Q: An arginine on the target, a TIGR04076 family protein from Actinomycetota, lies ringed by loops from both chains of an antibody Fv.
The target: MLPGSERVRVVVEKIDEMRGSGRVGDSFEVNGTALTLPPGGTFCPEALAVVLPIVVMRQSPLPADSWLIRKPWICGADARENLVMRVEGLDADEQESTEPGTEVTE
The starting Fv: VH: EVQLVQSGAEVKKPGSSVKVSCKASGYTFNNYVISWVRQAPGQGLEWMGEIIPLYGTTYYAQKFQGRVTITADESTSTAYMELSSLRSEDTAVYYCARTRTTTVYFDYWGQGTLVTVSS VL: NFMLTQPHSVSESPGKTVTISCTRSSGGTIGSDNQWYQQRPGSAPTTVIYRVNERPSGVPDRFSGSIDSSSNSASLTISGLKTEDEADYYCQSHEVFEVSIVFGGGTKLTVL

Modelled complex:
């Protein structure tokens, strides 16, 4: 199974109609059990309540049929707003290289 | 060092098939998605599809659904893209590229494989 | 699928700043997961910006990205232009709830 990610970020991906729930790009991170926001950032508490159980799912191993693997989006509570959040794992999938992606040359 | 090394250039006739390989090294093959992206001469990039080697799961762009087959061999750390019923407009450089299994940005690209379709 | 529209070409002098736009067609918003790739002639693309404004290791900080929801666009900004920045640049986005990766048409940057 794909391992869960201890570090998870949630980002507001899209909003069809702004209704005060926040802005595209609003985010928070959870590391284990600790939630943080960017300095000076805010996050809509209704959207947060919808997505927090999904963060816990992302911190657990993902079976082959998990939608979190390639379709990691969830809607917020207000159907008219259609706020869409992306749930992303921040932990590296590979531990054998100290710097994956650092070999990009200009 | 992460590397994606592709098979050599090919010349094909219309109606035939081509199979391009992409051998991965420097990382755990199953932990990353391999995508195939093509680029016709003088044109932009076009995503064709992907495979999740860990599960064997594939997704294809609608344009290529039914003509493209993407496979992976975990024992050789190699992905393959096969395109059938070739036409002259399929002449392009074909790239493999990887993402993390849960992301959509490519961090490494193969060197590209020129496939020329002519009669 | 949707389209991502980029200017065909842009040019600017060394040391100056250039911005390359990437606008999503109707049918949805551009979203917050947007990438930029650089491609020099005869070479494979390389990533210069991912997730709007993140840089891979080794990409200089004069490369930056942004999103403007009101214009439904993403932008790549290159400050302190160098002749080595002359290349084709592609933006990339995706459709939500689908496994669908979409590239912009590309922009040829000339440094004069």
């Amino acid at each position: 199974m794909l391992p869960g990610s201890e570090r998870v970020r949630v980002v507001v991906e899209k909003i069809d109609e702004m209704r005060g729930s926040g802005r595209v790009g609003d985010s928070f991170e959870v590391n284990g059990t600790a939630l943080t926001l960017p300095p000076g950032g805010t996050f809509c508490p209704e959207a947060l309540a919808v997505v927090l159980p999904i963060v816990v799912m992302r911190q657990s191993p993902l079976p082959a049929d998990s939608w979190l693997i390639r379709k990691p989006w969830i809607c917020g509570a207000d159907a008219r707003e259609n706020l869409v959040m992306r749930v992303e794992g921040l932990d590296a999938d590979e531990q054998e290289s100290t710097e994956p992606g650092t070999e990009v040359t200009e | 060092e992460v590397q994606l090394v592709q098979s050599g250039a090919e010349v094909k006739k219309p109606g035939s098939s081509v199979k391009v390989s992409c051998k991965a090294s420097g990382y755990t093959f199953n932990n990353y998605v391999i995508s195939w992206v093509r680029q016709a001469p003088g044109q932009g990039l076009e995503w064709m599809g992907e495979i999740i080697p860990l599960y064997g799961t594939t997704y294809y762009a609608q344009k290529f659904q039914g003509r493209v087959t993407i496979t992976a061999d975990e024992s050789t750390s190699t992905a393959y893209m096969e395109l059938s019923s070739l036409r002259s407009e399929d002449t392009a450089v074909y790239y493999c590229a990887r993402t993390r299994t849960t992301t959509v940005y490519f961090d490494y690209w193969g060197q590209g494989t020129l496939v020329t379709v002519s009669s | 699928n949707f389209m991502l529209t980029q200017p065909h070409s842009v040019s600017e002098s060394p040391g100056k700043t250039v911005t390359i736009s990437c606008t999503r067609s109707s049918g949805g918003t551009i979203g917050s997961d947007n990438q930029w790739y650089q491609q020099r002639p005869g070479s494979a693309p390389t990533t210069v910006i991912y997730r709007v404004n993140e840089r891979p290791s080794g990409v200089p900080d004069r490369f930056s990205g942004s999103i403007d929801s009101s214009s439904n666009s993403a932008s790549l900004t290159i400050s302190g232009l160098k002749t080595e920045d002359e290349a084709d640049y592609y933006c990339q986005s995706h459709e939500v709830f689908e496994v669908s990766i979409v590239f912009g048409g590309g922009t040829k940057l000339t440094v004069l």
How do they meet?

A: All structures and binding effects here are computed predictions, not bench measurements. Numbering runs sequentially along each chain, with HC and LC marking the antibody's heavy and light chains; unmarked residues are the target's. That arginine, Arg70, forms a salt bridge with HC Glu50. Nearby, HC Tyr55 nestles against Met1, Pro63, Ala64 and Ile69, while LC CDR3 covers Trp73.

Q: The first round makes HC V33N and L54D, where valine rests on Arg70 and leucine on Leu2. Does this variant retain less affinity than the parent, our best design so far?

A: Yes, far less is predicted. No reliable pose emerges. Trading nonpolar packing for polar groups may be the trouble, but either mutation could be responsible.

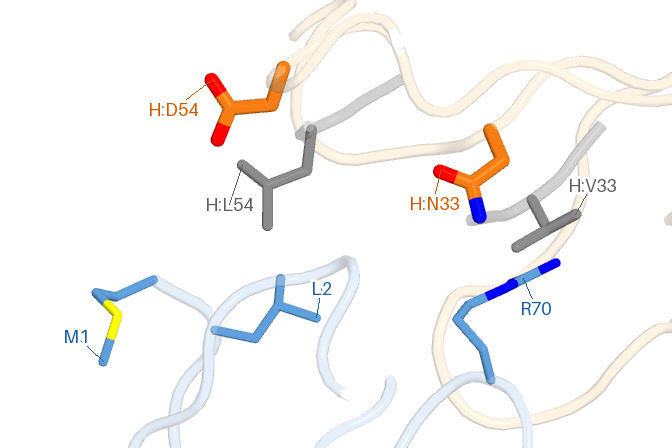
HC L54D and V33N are shown with Met1, Leu2 and Arg70, with old side chains gray, new ones orange and target residues blue. Only one of the repeated predictions is pictured each time, with dashes for its possible hydrogen bonds; the description keeps to bonds found in a majority of the models.

Q: HC Ile52, in CDR2, also leans on Arg70. What does I52L do to binding?

A: It strengthens predicted binding, and this becomes the parent. The leucine only grazes Ile69, but HC Asn31 now reaches Leu2 and HC Tyr59 reaches Lys71, while HC Thr101 gains a hydrogen bond to Asp93 and loses one to Arg70. Moving the side chain's branch may let its neighbours settle.

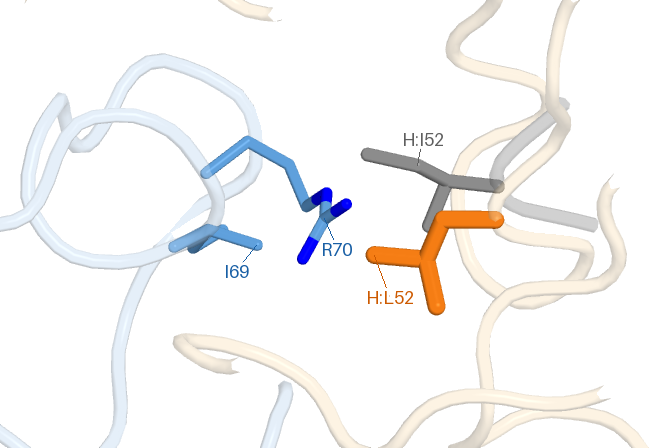
HC I52L is shown with Ile69 and Arg70.

Q: LC Ser32 hydrogen-bonds to the backbone of Val12 and Glu13, and LC Glu54 pairs with Arg9. I'd welcome your opinion on whether LC S32K with E54P pushes affinity up or down.

A: Far down, in the prediction, with no dependable pose. Lysine may crowd the target strand, while proline removes a salt bridge and restricts the backbone.

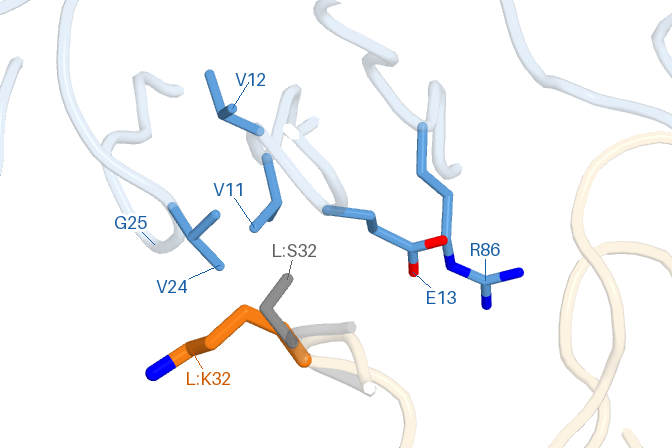
LC S32K is shown with Val12, Glu13, Val24 and Arg86.

Q: HC Tyr32 contacts Asp93 and Glu94, and HC Val33 lies against Arg70. Do HC Y32R and V33D cost us anything?

A: Yes, the computed loss is large. The new charges look complementary to their neighbours, yet no convincing complex forms. Perhaps they cannot replace the lost packing.

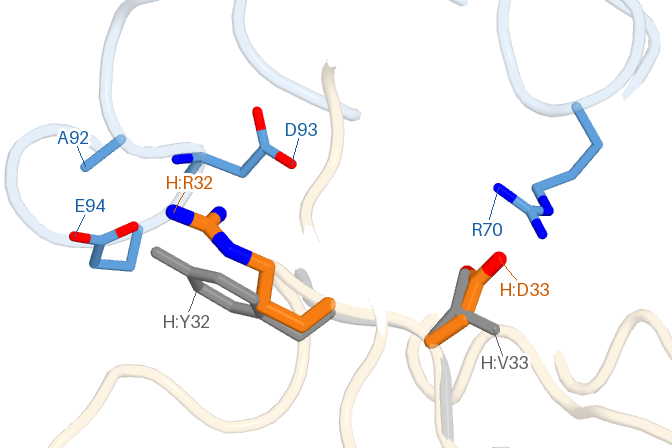
HC Y32R and V33D are overlaid on the parent's pose near Arg70, Asp93 and Glu94.

Q: HC Thr99, in CDR3, just brushes Arg70. Does the T99R variant retain less affinity than the parent?

A: Yes, much less is expected, and its placement is uncertain. A long, positive side chain probably crowds or repels Arg70.

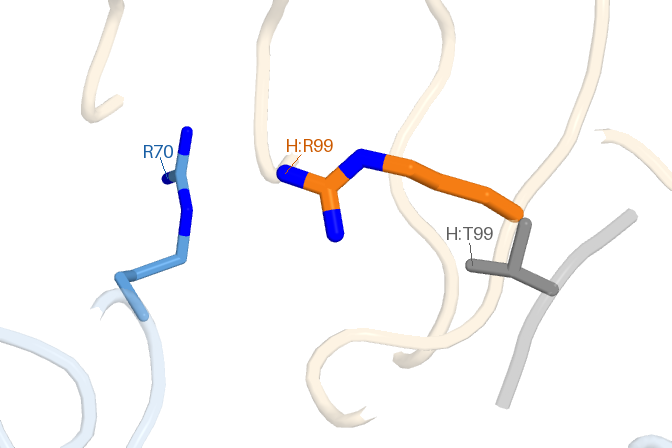
HC T99R is shown with Arg70.

Q: HC Arg100 hydrogen-bonds to the backbone from Gly89 to Asp91, and LC Ser32 to that of Val12 and Glu13. What do HC R100S and LC S32G do?

A: They weaken modelled binding. The pose shifts: the new serine's backbone bonds to Arg70, the glycine keeps only the Glu13 bond, and HC Asn31 leaves Asp93. Losing arginine's reach plausibly contributes.

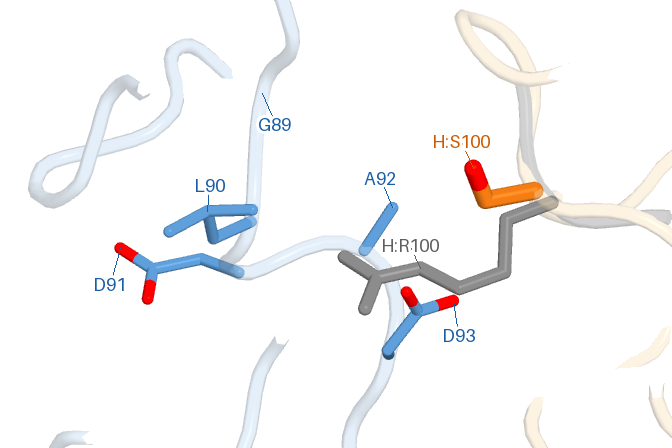
HC R100S is shown with the target stretch from Gly89 to Asp93.

Q: HC Glu50 pairs with Arg70, while LC Gly31 skims Glu13 and Lys14. Do HC E50Y and LC G31P push affinity up or down?

A: Sharply down, by prediction, leaving no trustworthy pose. Tyrosine cannot supply the countercharge for Arg70, though proline could also distort LC CDR1.

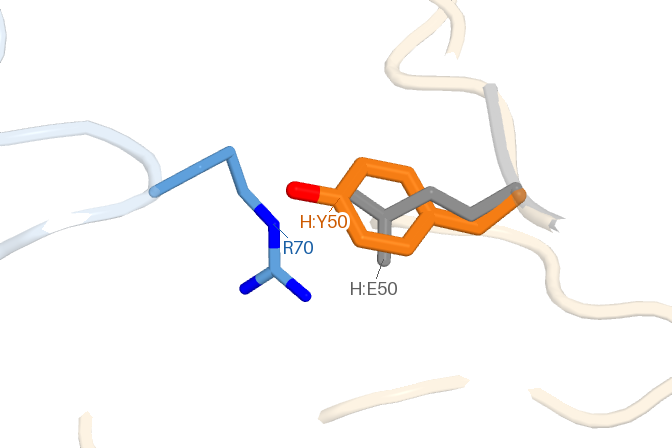
HC E50Y is overlaid on the parent's pose beside Arg70.

Q: LC His94 bonds to Glu13 and touches Trp73, and LC Val99 sits against Arg70 and Lys71. Is there a cost to LC H94Q with V99I?

A: Yes, predicted binding drops. Both replacements keep their packing partners, but the Glu13 hydrogen bond goes, as do HC contacts with Lys71, Gly89 and Asp93. Those losses may explain it.

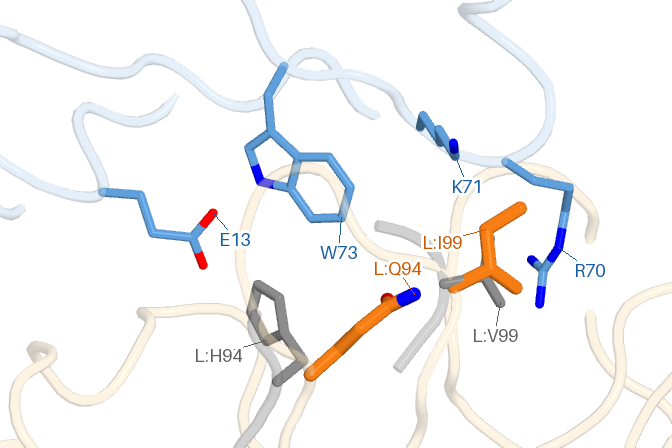
LC H94Q and V99I are shown with Glu13, Arg70, Lys71 and Trp73.

Q: LC Ser32 bonds to Val12 and Glu13, while LC Asp33 pairs with Arg86 but sits near the like-charged Glu13. Does LC S32A with D33S retain less affinity?

A: No, it is predicted to hold more, and both mutations join the parent. Alanine keeps the backbone bond to Glu13, which the new serine lightly touches. Relief of repulsion between the acids may outweigh the lost salt bridge and Val12 bond, though neither mutation is tested alone.

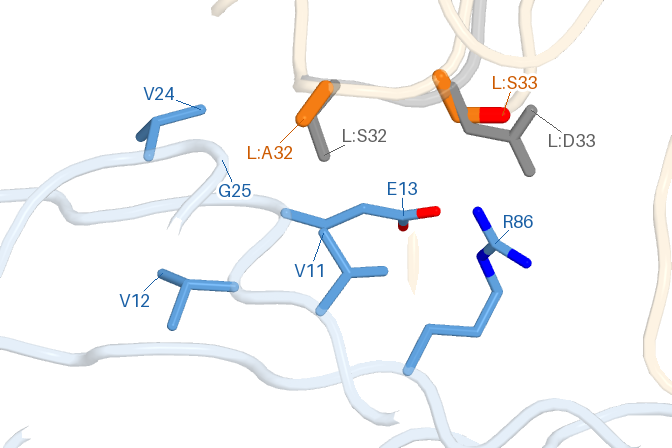
LC S32A and D33S are shown with Val12, Glu13 and Arg86.

Q: HC Thr102 lies against Arg58, Ile69 and Pro72 and bonds to Gly89; LC Thr29 scarcely reaches Lys14. What do HC T102D and LC T29S do to binding?

A: They strengthen it in the model, so both carry forward. Aspartate forms a salt bridge with Arg58, meets Pro72 and Glu88, and keeps the Gly89 bond. The serine's backbone bonds to Lys14. The new charge pair is a likely contributor, but both mutations may help.

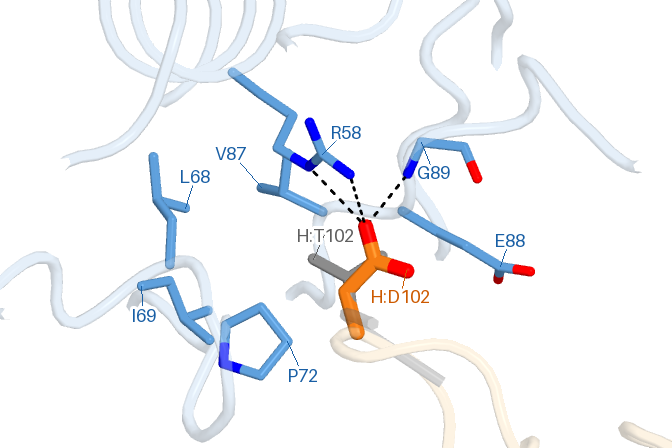
HC T102D is shown with Arg58, Ile69, Pro72, Glu88 and Gly89.

Q: HC D102L replaces that partner of Arg58, and LC A32K replaces the alanine against Glu13. Which way does affinity move?

A: Steeply down, as computed, with no settled pose. Leucine cannot form the salt bridge, and lysine may again be too bulky so near the target's backbone.

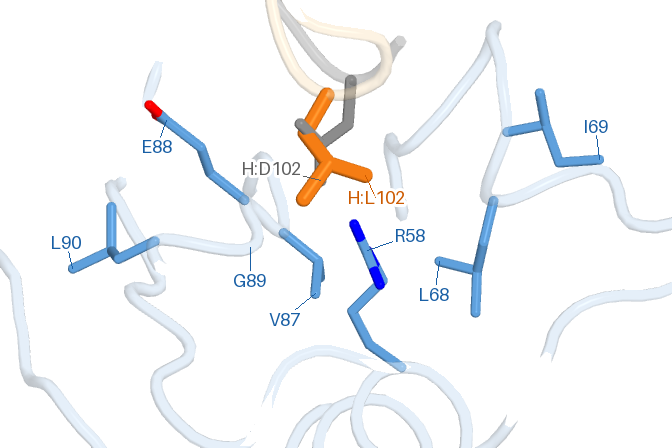
HC D102L is overlaid on the parent's pose near Arg58, Ile69, Glu88 and Gly89.

Q: HC Gly26 has no lasting target contact, and HC Tyr32 now bonds to the backbone of Ala92. Do HC G26R and Y32F cost anything?

A: No, predicted binding holds about level, and the parent stays. Arginine finds no steady partner, while phenylalanine rests on Ala92 and Glu96, perhaps offsetting the lost hydrogen bond.

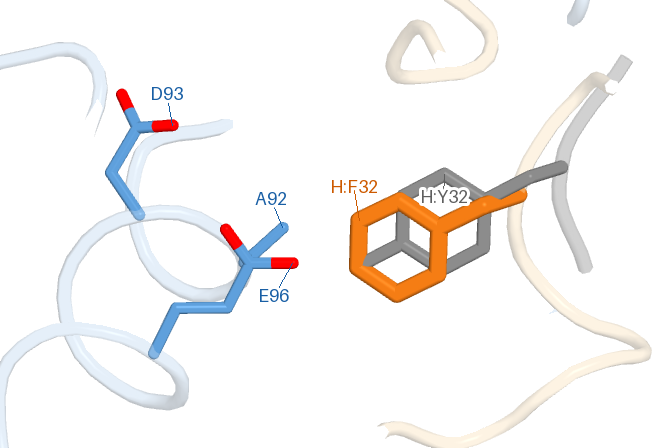
HC Y32F is shown with Ala92, Asp93 and Glu96.

Q: HC Thr99 still grazes Arg70. Does T99R, made on the current parent, leave less affinity?

A: Yes, far less is predicted, again without a credible pose. The intervening mutations apparently do nothing to accommodate another arginine beside Arg70.

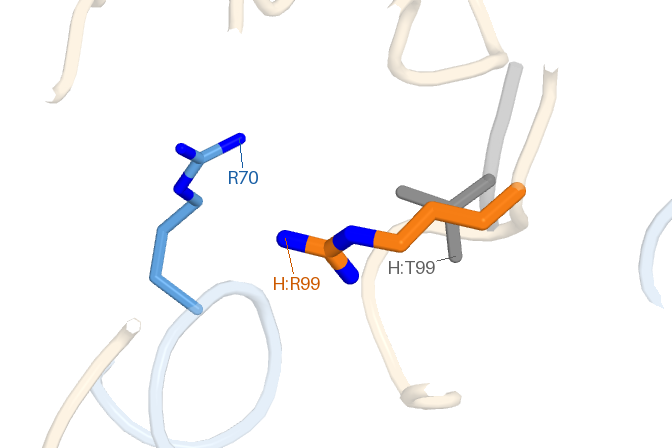
HC T99R is shown beside Arg70.

Q: HC Arg100 now pairs with Glu88 and bonds to Gly89, while LC Gly31 brushes Glu13, Lys14 and Val24. What do HC R100G and LC G31K do?

A: They greatly weaken expected binding, and the pose is unresolved. Glycine gives up the salt bridge and may loosen HC CDR3, while lysine could be unwelcome near Lys14.

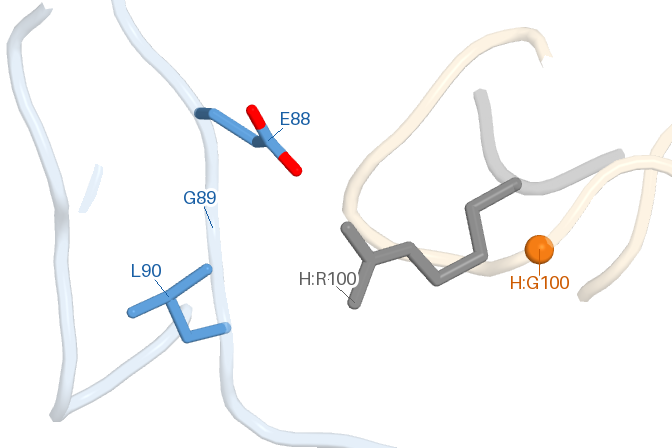
HC R100G is overlaid on the parent's pose near Glu88, Gly89 and Leu90.

Q: LC G31V changes that same lightly engaged glycine, and LC F97I replaces a ring lying on Trp73, Cys75 and Val84. Up or down?

A: Down, in the prediction. Valine fits against Glu13 and Lys14, but LC Ser29 loses its Lys14 bond, and isoleucine hardly reaches Lys71 and Trp73. Uncovering the hydrophobic patch is probably part of the cost.

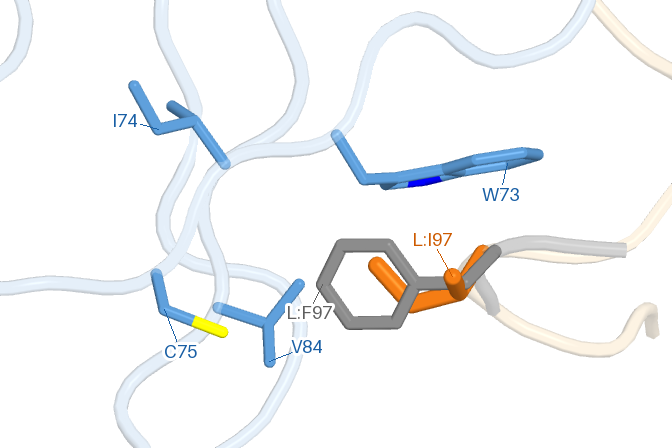
LC F97I is shown with Trp73, Ile74, Cys75 and Val84.

Q: LC Val96 touches Glu13, Lys14, Trp73 and Val84. Does V96P cost us any binding?

A: No, modelled binding is about the same, so the parent is kept. Proline preserves those contacts except Glu13, and LC Phe97 picks up Ile74. A compact nonpolar residue seems sufficient here.

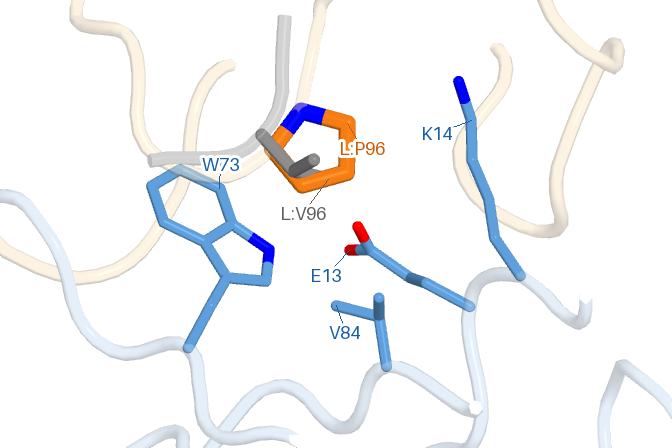
LC V96P is shown with Glu13, Lys14, Trp73 and Val84.

Q: Which design comes out best across the rounds?

A: The one carrying HC I52L and T102D with LC T29S, S32A and D33S. It is predicted to bind far better than the start, with a confidently modelled interface.
Its sequence: VH: EVQLVQSGAEVKKPGSSVKVSCKASGYTFNNYVISWVRQAPGQGLEWMGEILPLYGTTYYAQKFQGRVTITADESTSTAYMELSSLRSEDTAVYYCARTRTDTVYFDYWGQGTLVTVSS VL: NFMLTQPHSVSESPGKTVTISCTRSSGGSIGASNQWYQQRPGSAPTTVIYRVNERPSGVPDRFSGSIDSSSNSASLTISGLKTEDEADYYCQSHEVFEVSIVFGGGTKLTVL

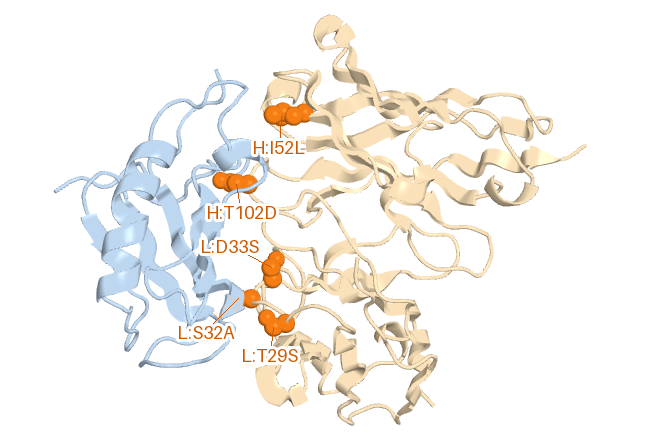
The final complex shows the target in pale blue and the binder in pale orange, with mutated side chains as orange spheres.

Q: So what does this target want from a binder?

A: The predictions favor well-placed opposite charges: acids at HC 50 and HC 102 for Arg70 and Arg58, and arginine at HC 100 for Glu88 and the Gly89 backbone. They also favor keeping nonpolar packing, with HC Val33 on Arg70, HC Leu54 on Leu2, and an aromatic LC 97 beside valine or proline at LC 96 over Trp73 and Val84. Leucine is preferred to isoleucine at HC 52, and HC Tyr55 stays well embedded, though no mutation tests it. Near Glu13, they favor small, neutral residues at LC 32 and LC 33, with LC His94 supplying a hydrogen bond.

The clearest thing to avoid is arginine at HC 99. The predictions also disfavor polar replacements at HC 33, larger residues at LC 31 and lysine at LC 32, though those warnings rest on paired mutations.